The target is a bacterial HTH hxlR-type domain-containing protein.

Target sequence: MTKVKESSTNQLNKKLALNVCPVTYTIEKIGGRWKPLIIYNLLSGKKRYSELRRLIPAITEKMLIQQLKQLEADKLIERKALPVVPPFVEYNLSSSGLKLKNVLDAMVLWADFCRDGKQVK

Starting minibinder sequence: SKLSKEELLEKIRNFYSTLILLGDDDELEKLYEYAIKTFDERLEFYSEIEKADPEVYEEAIKNPKGKEIIDRILKYVKENL

Folding the sequences together gives this model.
């Protein structure tokens, strides 16, 4: 507490995130409809913005841009804006982003179990 | 069929609007320099890119620095088409 001087809304939210359960912490980082799907598509390697757009056709460009900037701010993906033609902007998972592979694989296994009709409807 | 001048300008505008939104403000002058340096080499590329959501441009110009860069690129394109 003595090293954290402020009680701004941003500081309070950060403090609450540190005190929540690990599942809630993960949901705050990768939750929602689009972030897990973006991360999943990056597991196979770097992708250009236009490739991600085509791989996730249901997302609007405005939302994709917003999600990518949020994932980058959380240091789960990295953006490379190199002066080479063409792609101008590429995304790859960071080292911490790559650690989510087991989480996403588990989500896939659970979904495959459910969709194979093994659950009682 | 061949794109009209207006259609090509819209594709170029929206392409750079997307790059402005994805990137950081300190990259904007490099983006402008890239655009003018590669203009002739990239004309066919611009004609073939997928149509972007017009909302991307409207979002990009909310940043005054972004708007300035887009306006400069389009001015160069209009003068050199």
């Amino acid at each position: 507490m003595t090293k954290v001087k402020e009680s701004s809304t941003n500081q309070l939210n950060k403090k609450l995130a540190l005190n929540v359960c690990p599942v809630t912490y993960t949901i705050e980082k990768i939750g929602g409809r689009w972030k897990p799907l973006i991360i999943y598509n990056l597991l196979s390697g770097k992708k250009r913005y236009s490739e991600l757009r085509r791989l996730i056709p249901a997302i609007t460009e405005k939302m994709l841009i917003q999600q990518l900037k949020q994932l980058e701010a959380d240091k789960l993906i990295e953006r490379k804006a190199l002066p080479v033609v063409p792609p101008f902007v590429e995304y790859n998972l960071s080292s911490s982003g790559l650690k989510l592979k087991n989480v996403l694989d588990a989500m896939v296994l659970w979904a495959d179990f459910c969709r194979d009709g093994k659950q009682v409807k | 069929s061949k794109l009209s001048k207006e259609e090509l300008l819209e594709k170029i505008r929206n392409f750079y609007s997307t790059l402005i939104l994805l990137g950081d403000d300190d990259e904007l002058e490099k983006l402008y320099e890239y655009a003018i340096k590669t203009f002739d080499e990239r004309l066919e590329f611009y004609s073939e890119i997928e149509k972007a959501d017009p909302e991307v441009y409207e979002e990009a110009i909310k940043n005054p620095k972004g708007k300035e860069i887009i306006d400069r690129i389009l001015k160069y394109v209009k003068e050199n088409l």

All structures and changes in binding described here are computed predictions, and none has been tested by experiment.

## Mutant 1: T18A and Y34I

In the binder, T18 on helix 1 rests against target Y49, while Y34 on helix 2 grazes target P83 and V85. What happens when both become smaller?

Predicted affinity decreases, and the starting design remains the parent sequence. The mutant cannot be placed reliably on the target. Alanine may offer Y49 too little surface, but the effects of the two mutations cannot be separated.

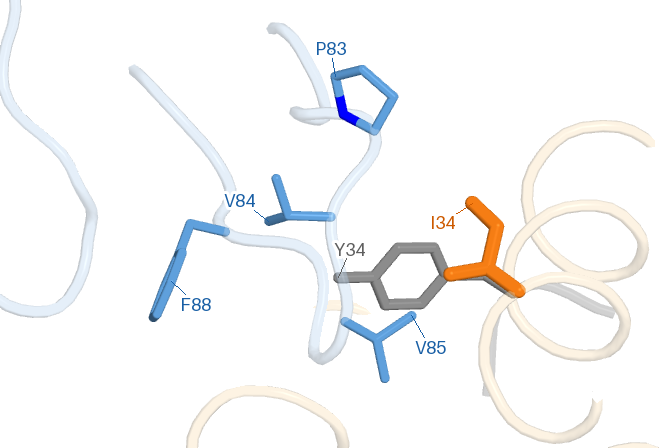
Y34I beside target P83, V84, V85 and F88, with the old side chain gray, the new one orange and target residues blue. Throughout, dashed lines are the polar contacts of just the one model drawn; the text goes by what most predictions agree on, which may be fewer bonds.

## Mutant 2: R42M and A52R

Both positions lie in binder loops, where R42 contacts target V85 and A52 brushes target R53 and E61. How does removing one arginine and adding another affect binding?

The pair is predicted to diminish binding and is dropped. No dependable bound arrangement emerges. Repulsion between the new arginine and target R53 is one possibility, though losing R42 could matter as much.

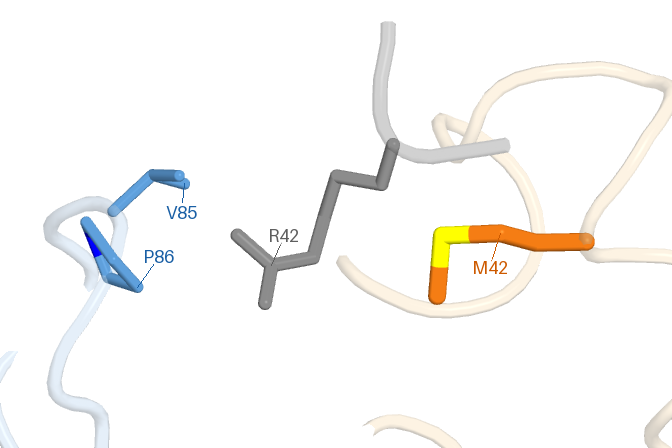
R42M overlaid on the parent's pose, near target V85 and P86.

## Mutant 3: T18I

Binder T18 presents a small, partly polar side chain to target Y49. What does a larger, nonpolar isoleucine do here?

Predicted affinity is essentially unchanged, so the parent sequence stays. I18 keeps the Y49 contact and also reaches target I65, while binder E59 settles against target K62. Extra contacts do not necessarily make a better design.

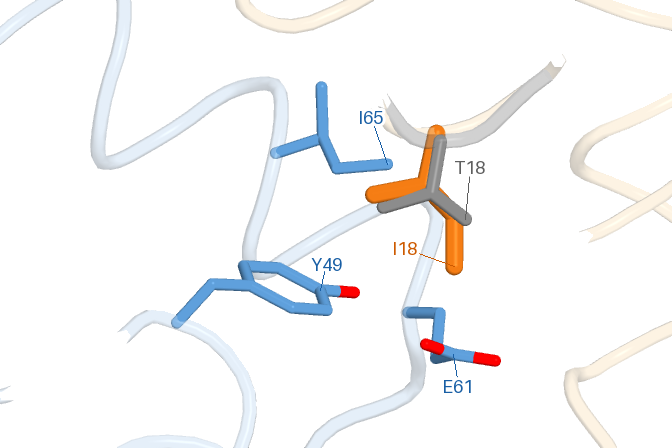
T18I among target Y49, E61 and I65.

## Mutant 4: L22D and E59Y

Binder L22, on helix 1, nestles among target Y49, I65 and V89, and its backbone hydrogen-bonds to target R79. Binder E59, on helix 4, forms a salt bridge with target K62. What follows from replacing both?

Predicted affinity falls, and neither mutation is kept. The model finds no convincing complex. Burying aspartate in a hydrophobic patch is probably costly, and tyrosine cannot form the salt bridge, so either could be responsible.

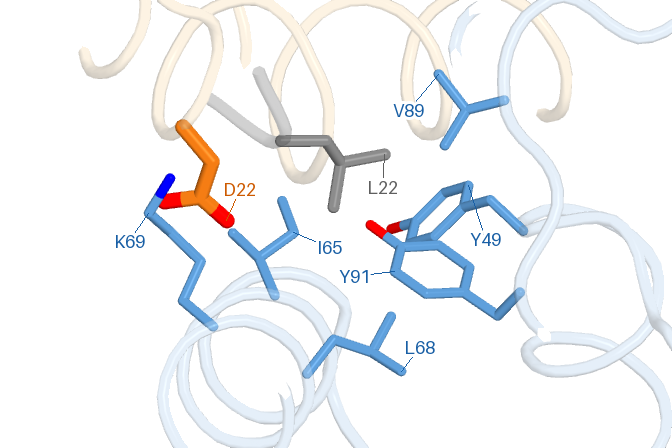
L22D overlaid on the parent's pose, with target Y49, I65, L68 and V89.

## Mutant 5: Y34T and A52P

Binder Y34 lightly touches target P83 and V85, and binder A52 just reaches target R53 and E61. How do threonine and proline fare in their places?

Predicted binding stays about level, and the parent sequence is retained. Neither new residue holds a steady target contact. Binder L22 and V56 gain contacts with target L68 and I65, respectively, while backbone hydrogen bonds to target K69 and E61 and a salt bridge to target R54 disappear. These shifts may cancel out.

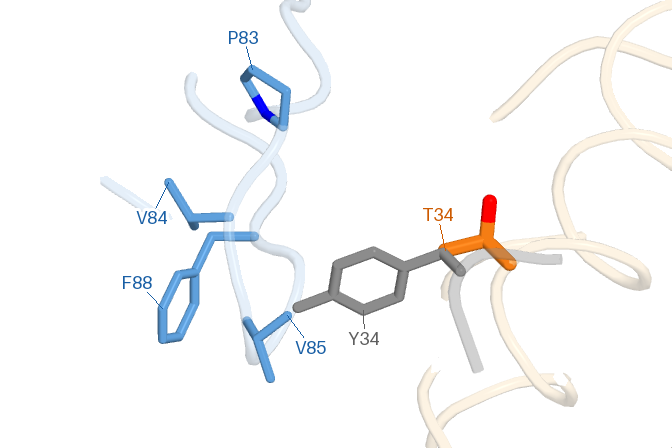
Y34T next to target P83, V84, V85 and F88.

## Mutant 6: T18G and G23Y

Binder T18 leans on target Y49, and G23, in the loop after helix 1, makes a backbone hydrogen bond to target K69. What if the first loses its side chain and the second gains a ring?

The combination is predicted to diminish binding and is set aside. Its position on the target is uncertain. Glycine may loosen helix 1 and forfeit the Y49 contact, or tyrosine may fit poorly in these surroundings.

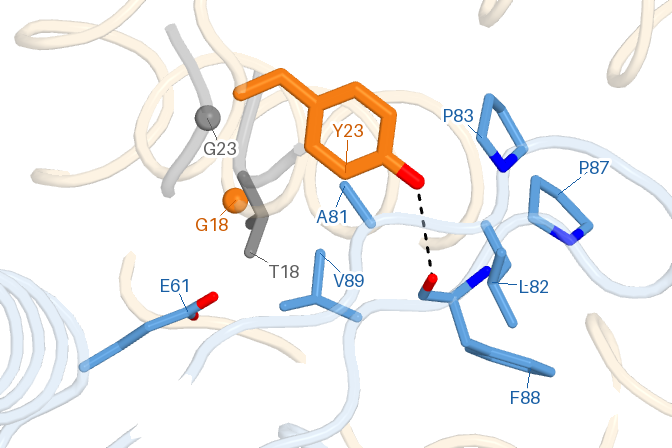
G23Y and T18G, with target E61, A81, L82, P83, P87 and V89.

## Mutant 7: K51D

Binder loop residue K51 hydrogen-bonds to target R53 through its backbone. Does reversing its charge matter?

K51D is predicted to boost binding and enters the parent sequence. D51 keeps the backbone bond, and binder E59 now lies against target K62. The aspartate makes no salt bridge, so the likely benefit is longer-range: a negative charge should suit the neighborhood of target R53 and R54 better than a positive one.

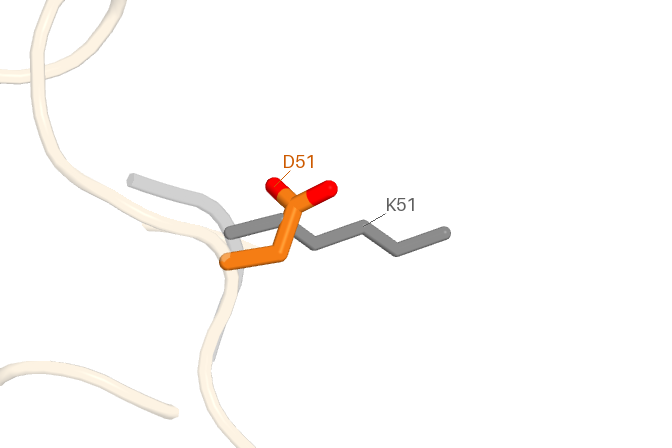
K51D, with no target residue close enough to be drawn.

## Mutant 8: T18V and T38V

In the current parent, binder T18 touches target Y49 and hydrogen-bonds to target E61. Binder T38, on helix 2, sits against target V85 and P86. What comes of exchanging each hydroxyl for a methyl group?

Predicted affinity increases greatly, and both mutations are carried forward. The valines preserve the contacts with Y49, V85 and P86, though the bond to E61 is gone. Valine has nearly threonine's shape and is probably easier to bury against these nonpolar surfaces. Neither mutation is tested alone, so the gain belongs to the pair.

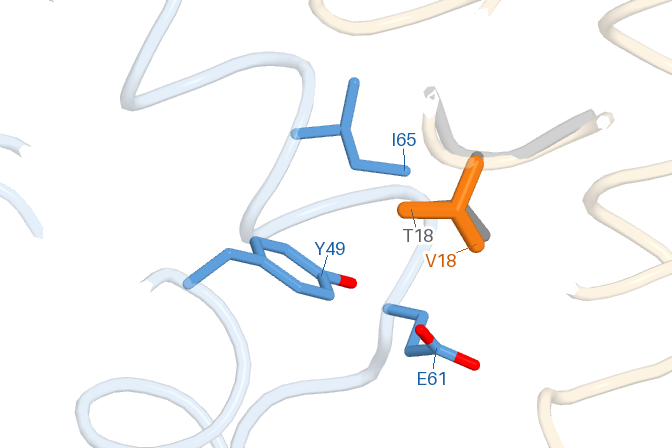
T18V beside target Y49, E61 and I65.

## Mutant 9: A52G and D53P

Binder A52 skims target R53 and E61. Its loop neighbor D53 forms a salt bridge with target R53 and both touches and hydrogen-bonds to target E61, despite their like charges. How does this loop respond to glycine and proline?

Predicted affinity decreases sharply, so the parent sequence stands. G52 grazes E61, and P53 touches it without any of aspartate's polar interactions. Binder V56 and E59 also stop packing against target E61 and K62. Proline lacks both a charge and a backbone NH, which plausibly explains the missing bonds, although glycine's flexibility may contribute.

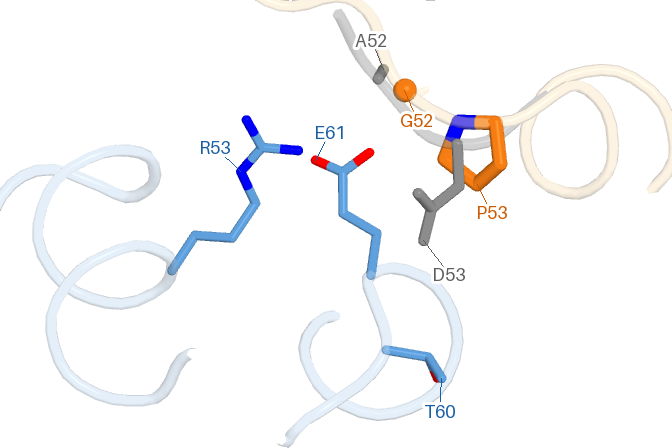
D53P and A52G near target R53, T60 and E61.

## Mutant 10: Y34F and K37Y

On binder helix 2, Y34 now rests on target P83 and P87, and K37 on target V85. What is the effect of making both less polar?

The pair is predicted to diminish binding substantially and is discarded. F34 contacts V85 and P87, and Y37 stays on V85. However, binder V38 loses V85, and binder E50 loses a salt bridge to target R53. The rings may displace the target loop from a better fit.

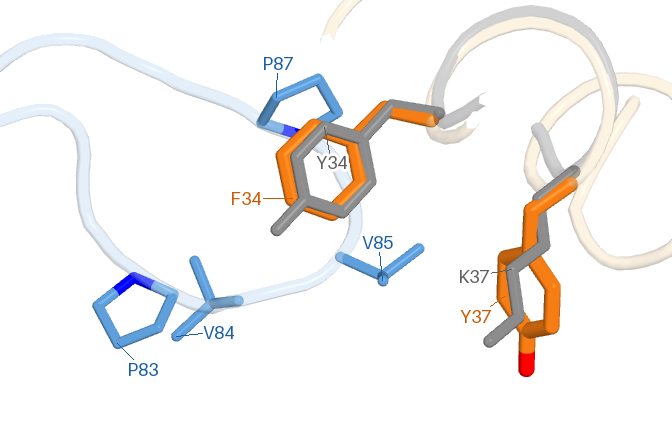
Y34F and K37Y along target P83, V84, V85 and P87.

## Mutant 11: V18W and E59W

Binder V18 meets target Y49, while binder E59 lies along target K62 and pairs with its charge. What do two tryptophans bring?

Predicted affinity drops steeply, leaving the parent sequence as it is. No credible binding mode is found. Tryptophan may be too bulky for position 18, and at position 59 it cannot supply the salt bridge.

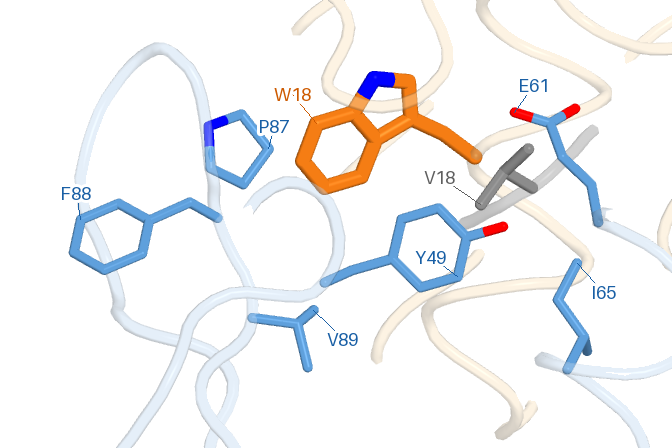
V18W with target Y49, E61, I65, P87, F88 and V89.

## Mutant 12: K37Q and E55T

Binder K37 contacts target V85, and E55, on binder helix 4, only brushes target K62. What happens when both lose their charge?

Predicted binding hardly moves, and the mutations are not adopted. Q37 still contacts V85, suggesting that this contact needs no charge, while T55 has no steady partner. Binder D53 loses its salt bridge to target R53 and a hydrogen bond to target E61, but also escapes E61's like charge, which may compensate.

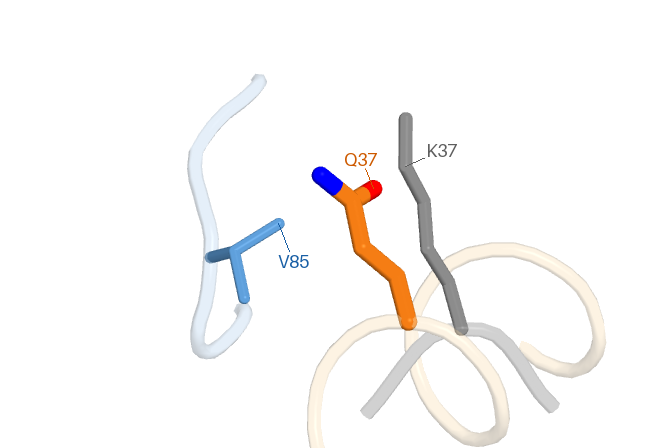
K37Q beside target V85.

## Mutant 13: L22Y and A52N

Binder L22 fills the space among target Y49, I65 and V89, with backbone hydrogen bonds to target K69 and R79. Binder A52 barely reaches target R53 and E61. How do larger, more polar residues compare?

Predicted affinity decreases markedly, and the parent sequence is kept. The modeled complex is too uncertain to assign contacts. Tyrosine may overfill the space that leucine occupies, but an effect of asparagine cannot be excluded.

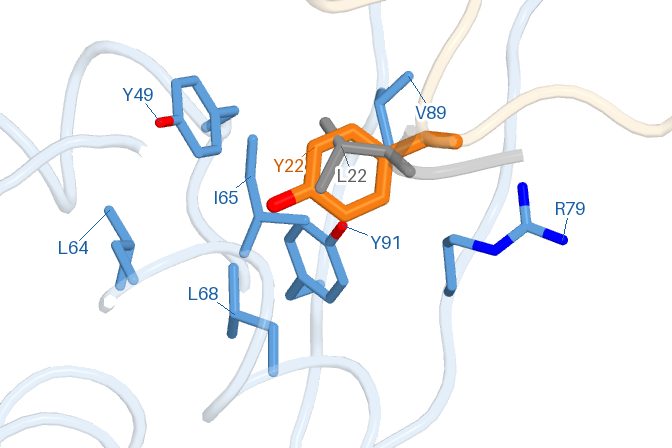
L22Y among target Y49, L64, I65, L68, R79 and V89.

## Mutant 14: R42L

In the current parent, binder loop residue R42 makes only glancing contact with target V85 and P86. What does leucine do beside these nonpolar residues?

R42L is predicted to diminish binding greatly and is not retained. The mutant has no trustworthy placement, and arginine's slight contacts do not explain so large an effect. R42 may support the binder's own shape or charge balance, which would also fit the decline in the mutant carrying R42M.

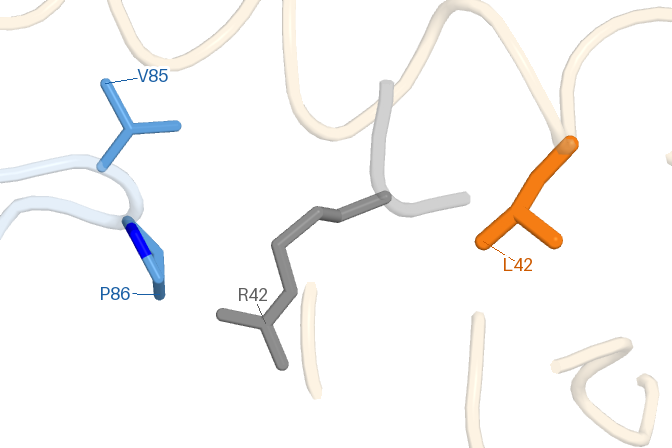
R42L overlaid on the parent's pose, near target V85 and P86.

## Mutant 15: G23W and Y34A

Binder G23 now just grazes target K69 and R79, while binder Y34 lies against target P83 and P87. What results from adding an aromatic side chain at one site and removing one from the other?

The pair is predicted to boost binding greatly and joins the parent sequence. W23 spreads across target A81, L82, P83, P87 and V89. A34 still touches both prolines, and binder K30 and L31 gain contacts with P83 and P87, respectively. The binder gives up the salt bridges from E27 to target R79 and from E50 to target R54, along with V56's contact with target E61.

Broad hydrophobic burial probably outweighs those losses. Alanine may make room for the tryptophan, whereas G23Y was tried with Y34 still present and alongside T18G. No mutant isolates either change.

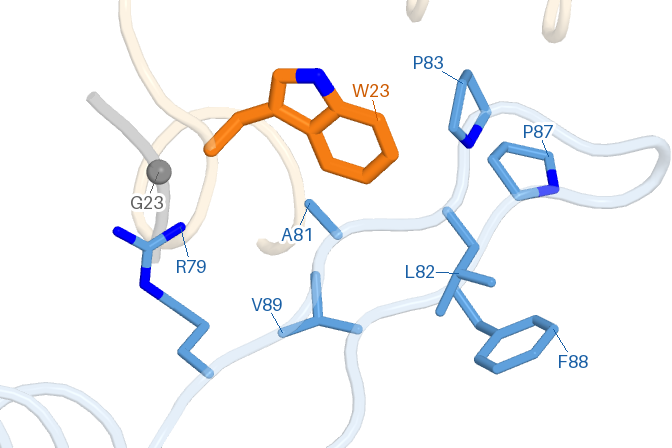
G23W with target R79, A81, L82, P83, P87 and V89.

## Mutant 16: Y16E and E50Y

Y16, on binder helix 1, lightly touches target P87, and binder loop residue E50 rests against target R54. What if tyrosine and glutamate trade places?

Predicted affinity decreases severely, so both mutations are dropped. Without a reliable complex, the cause is unclear. Y16 may help hold the binder together, and E50's charge may suit the nearby target arginines.

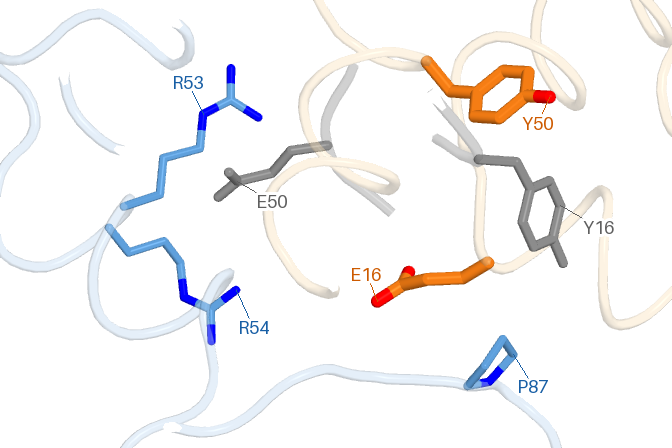
Y16E and E50Y overlaid on the parent's pose, with target R53, R54 and P87.

## What the predictions favor

The best design is mutant 15, which carries T18V, G23W, Y34A, T38V and K51D and has far higher predicted affinity than the starting design.

Final sequence: SKLSKEELLEKIRNFYSVLILLWDDDELEKLYEAAIKVFDERLEFYSEIEDADPEVYEEAIKNPKGKEIIDRILKYVKENL

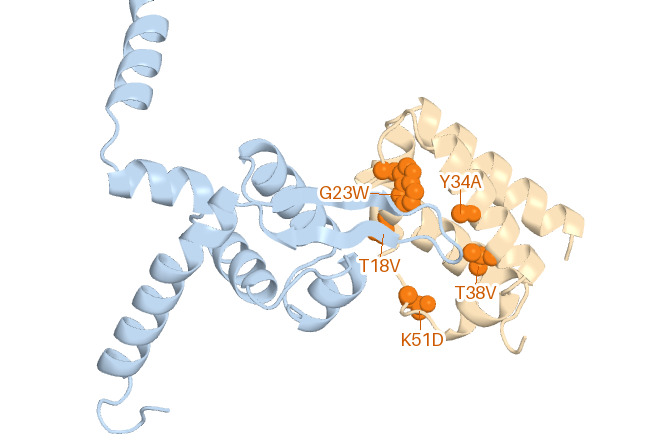
The final complex, with the target pale blue, the binder pale orange and side chains that differ from the start as orange spheres.

The predictions favor nonpolar side chains of fitting size on two adjoining target surfaces. Binder V18, L21 and L22 cover the patch formed by target Y49, I65 and V89. The target's proline-rich stretch from A81 to P87 takes binder W23, paired with a small A34 and supported by L19, K30, L31, K37, V38 and F45.

Around these surfaces, the models favor acidic binder residues near the target's basic ones: D24 by R79, E50 by R54, D51 and D53 by R53, and E59 by K62. Binder D53 also ties its loop to target E61 through hydrogen bonds.

The clearest change to avoid is leucine in place of binder R42, however peripheral that arginine looks. On the less certain evidence of paired mutations, the predictions also disfavor tiny or very bulky residues at binder position 18, aspartate or tyrosine at 22, aromatic rings at both 34 and 37, glycine and proline at 52 and 53, and exchanging Y16 with E50.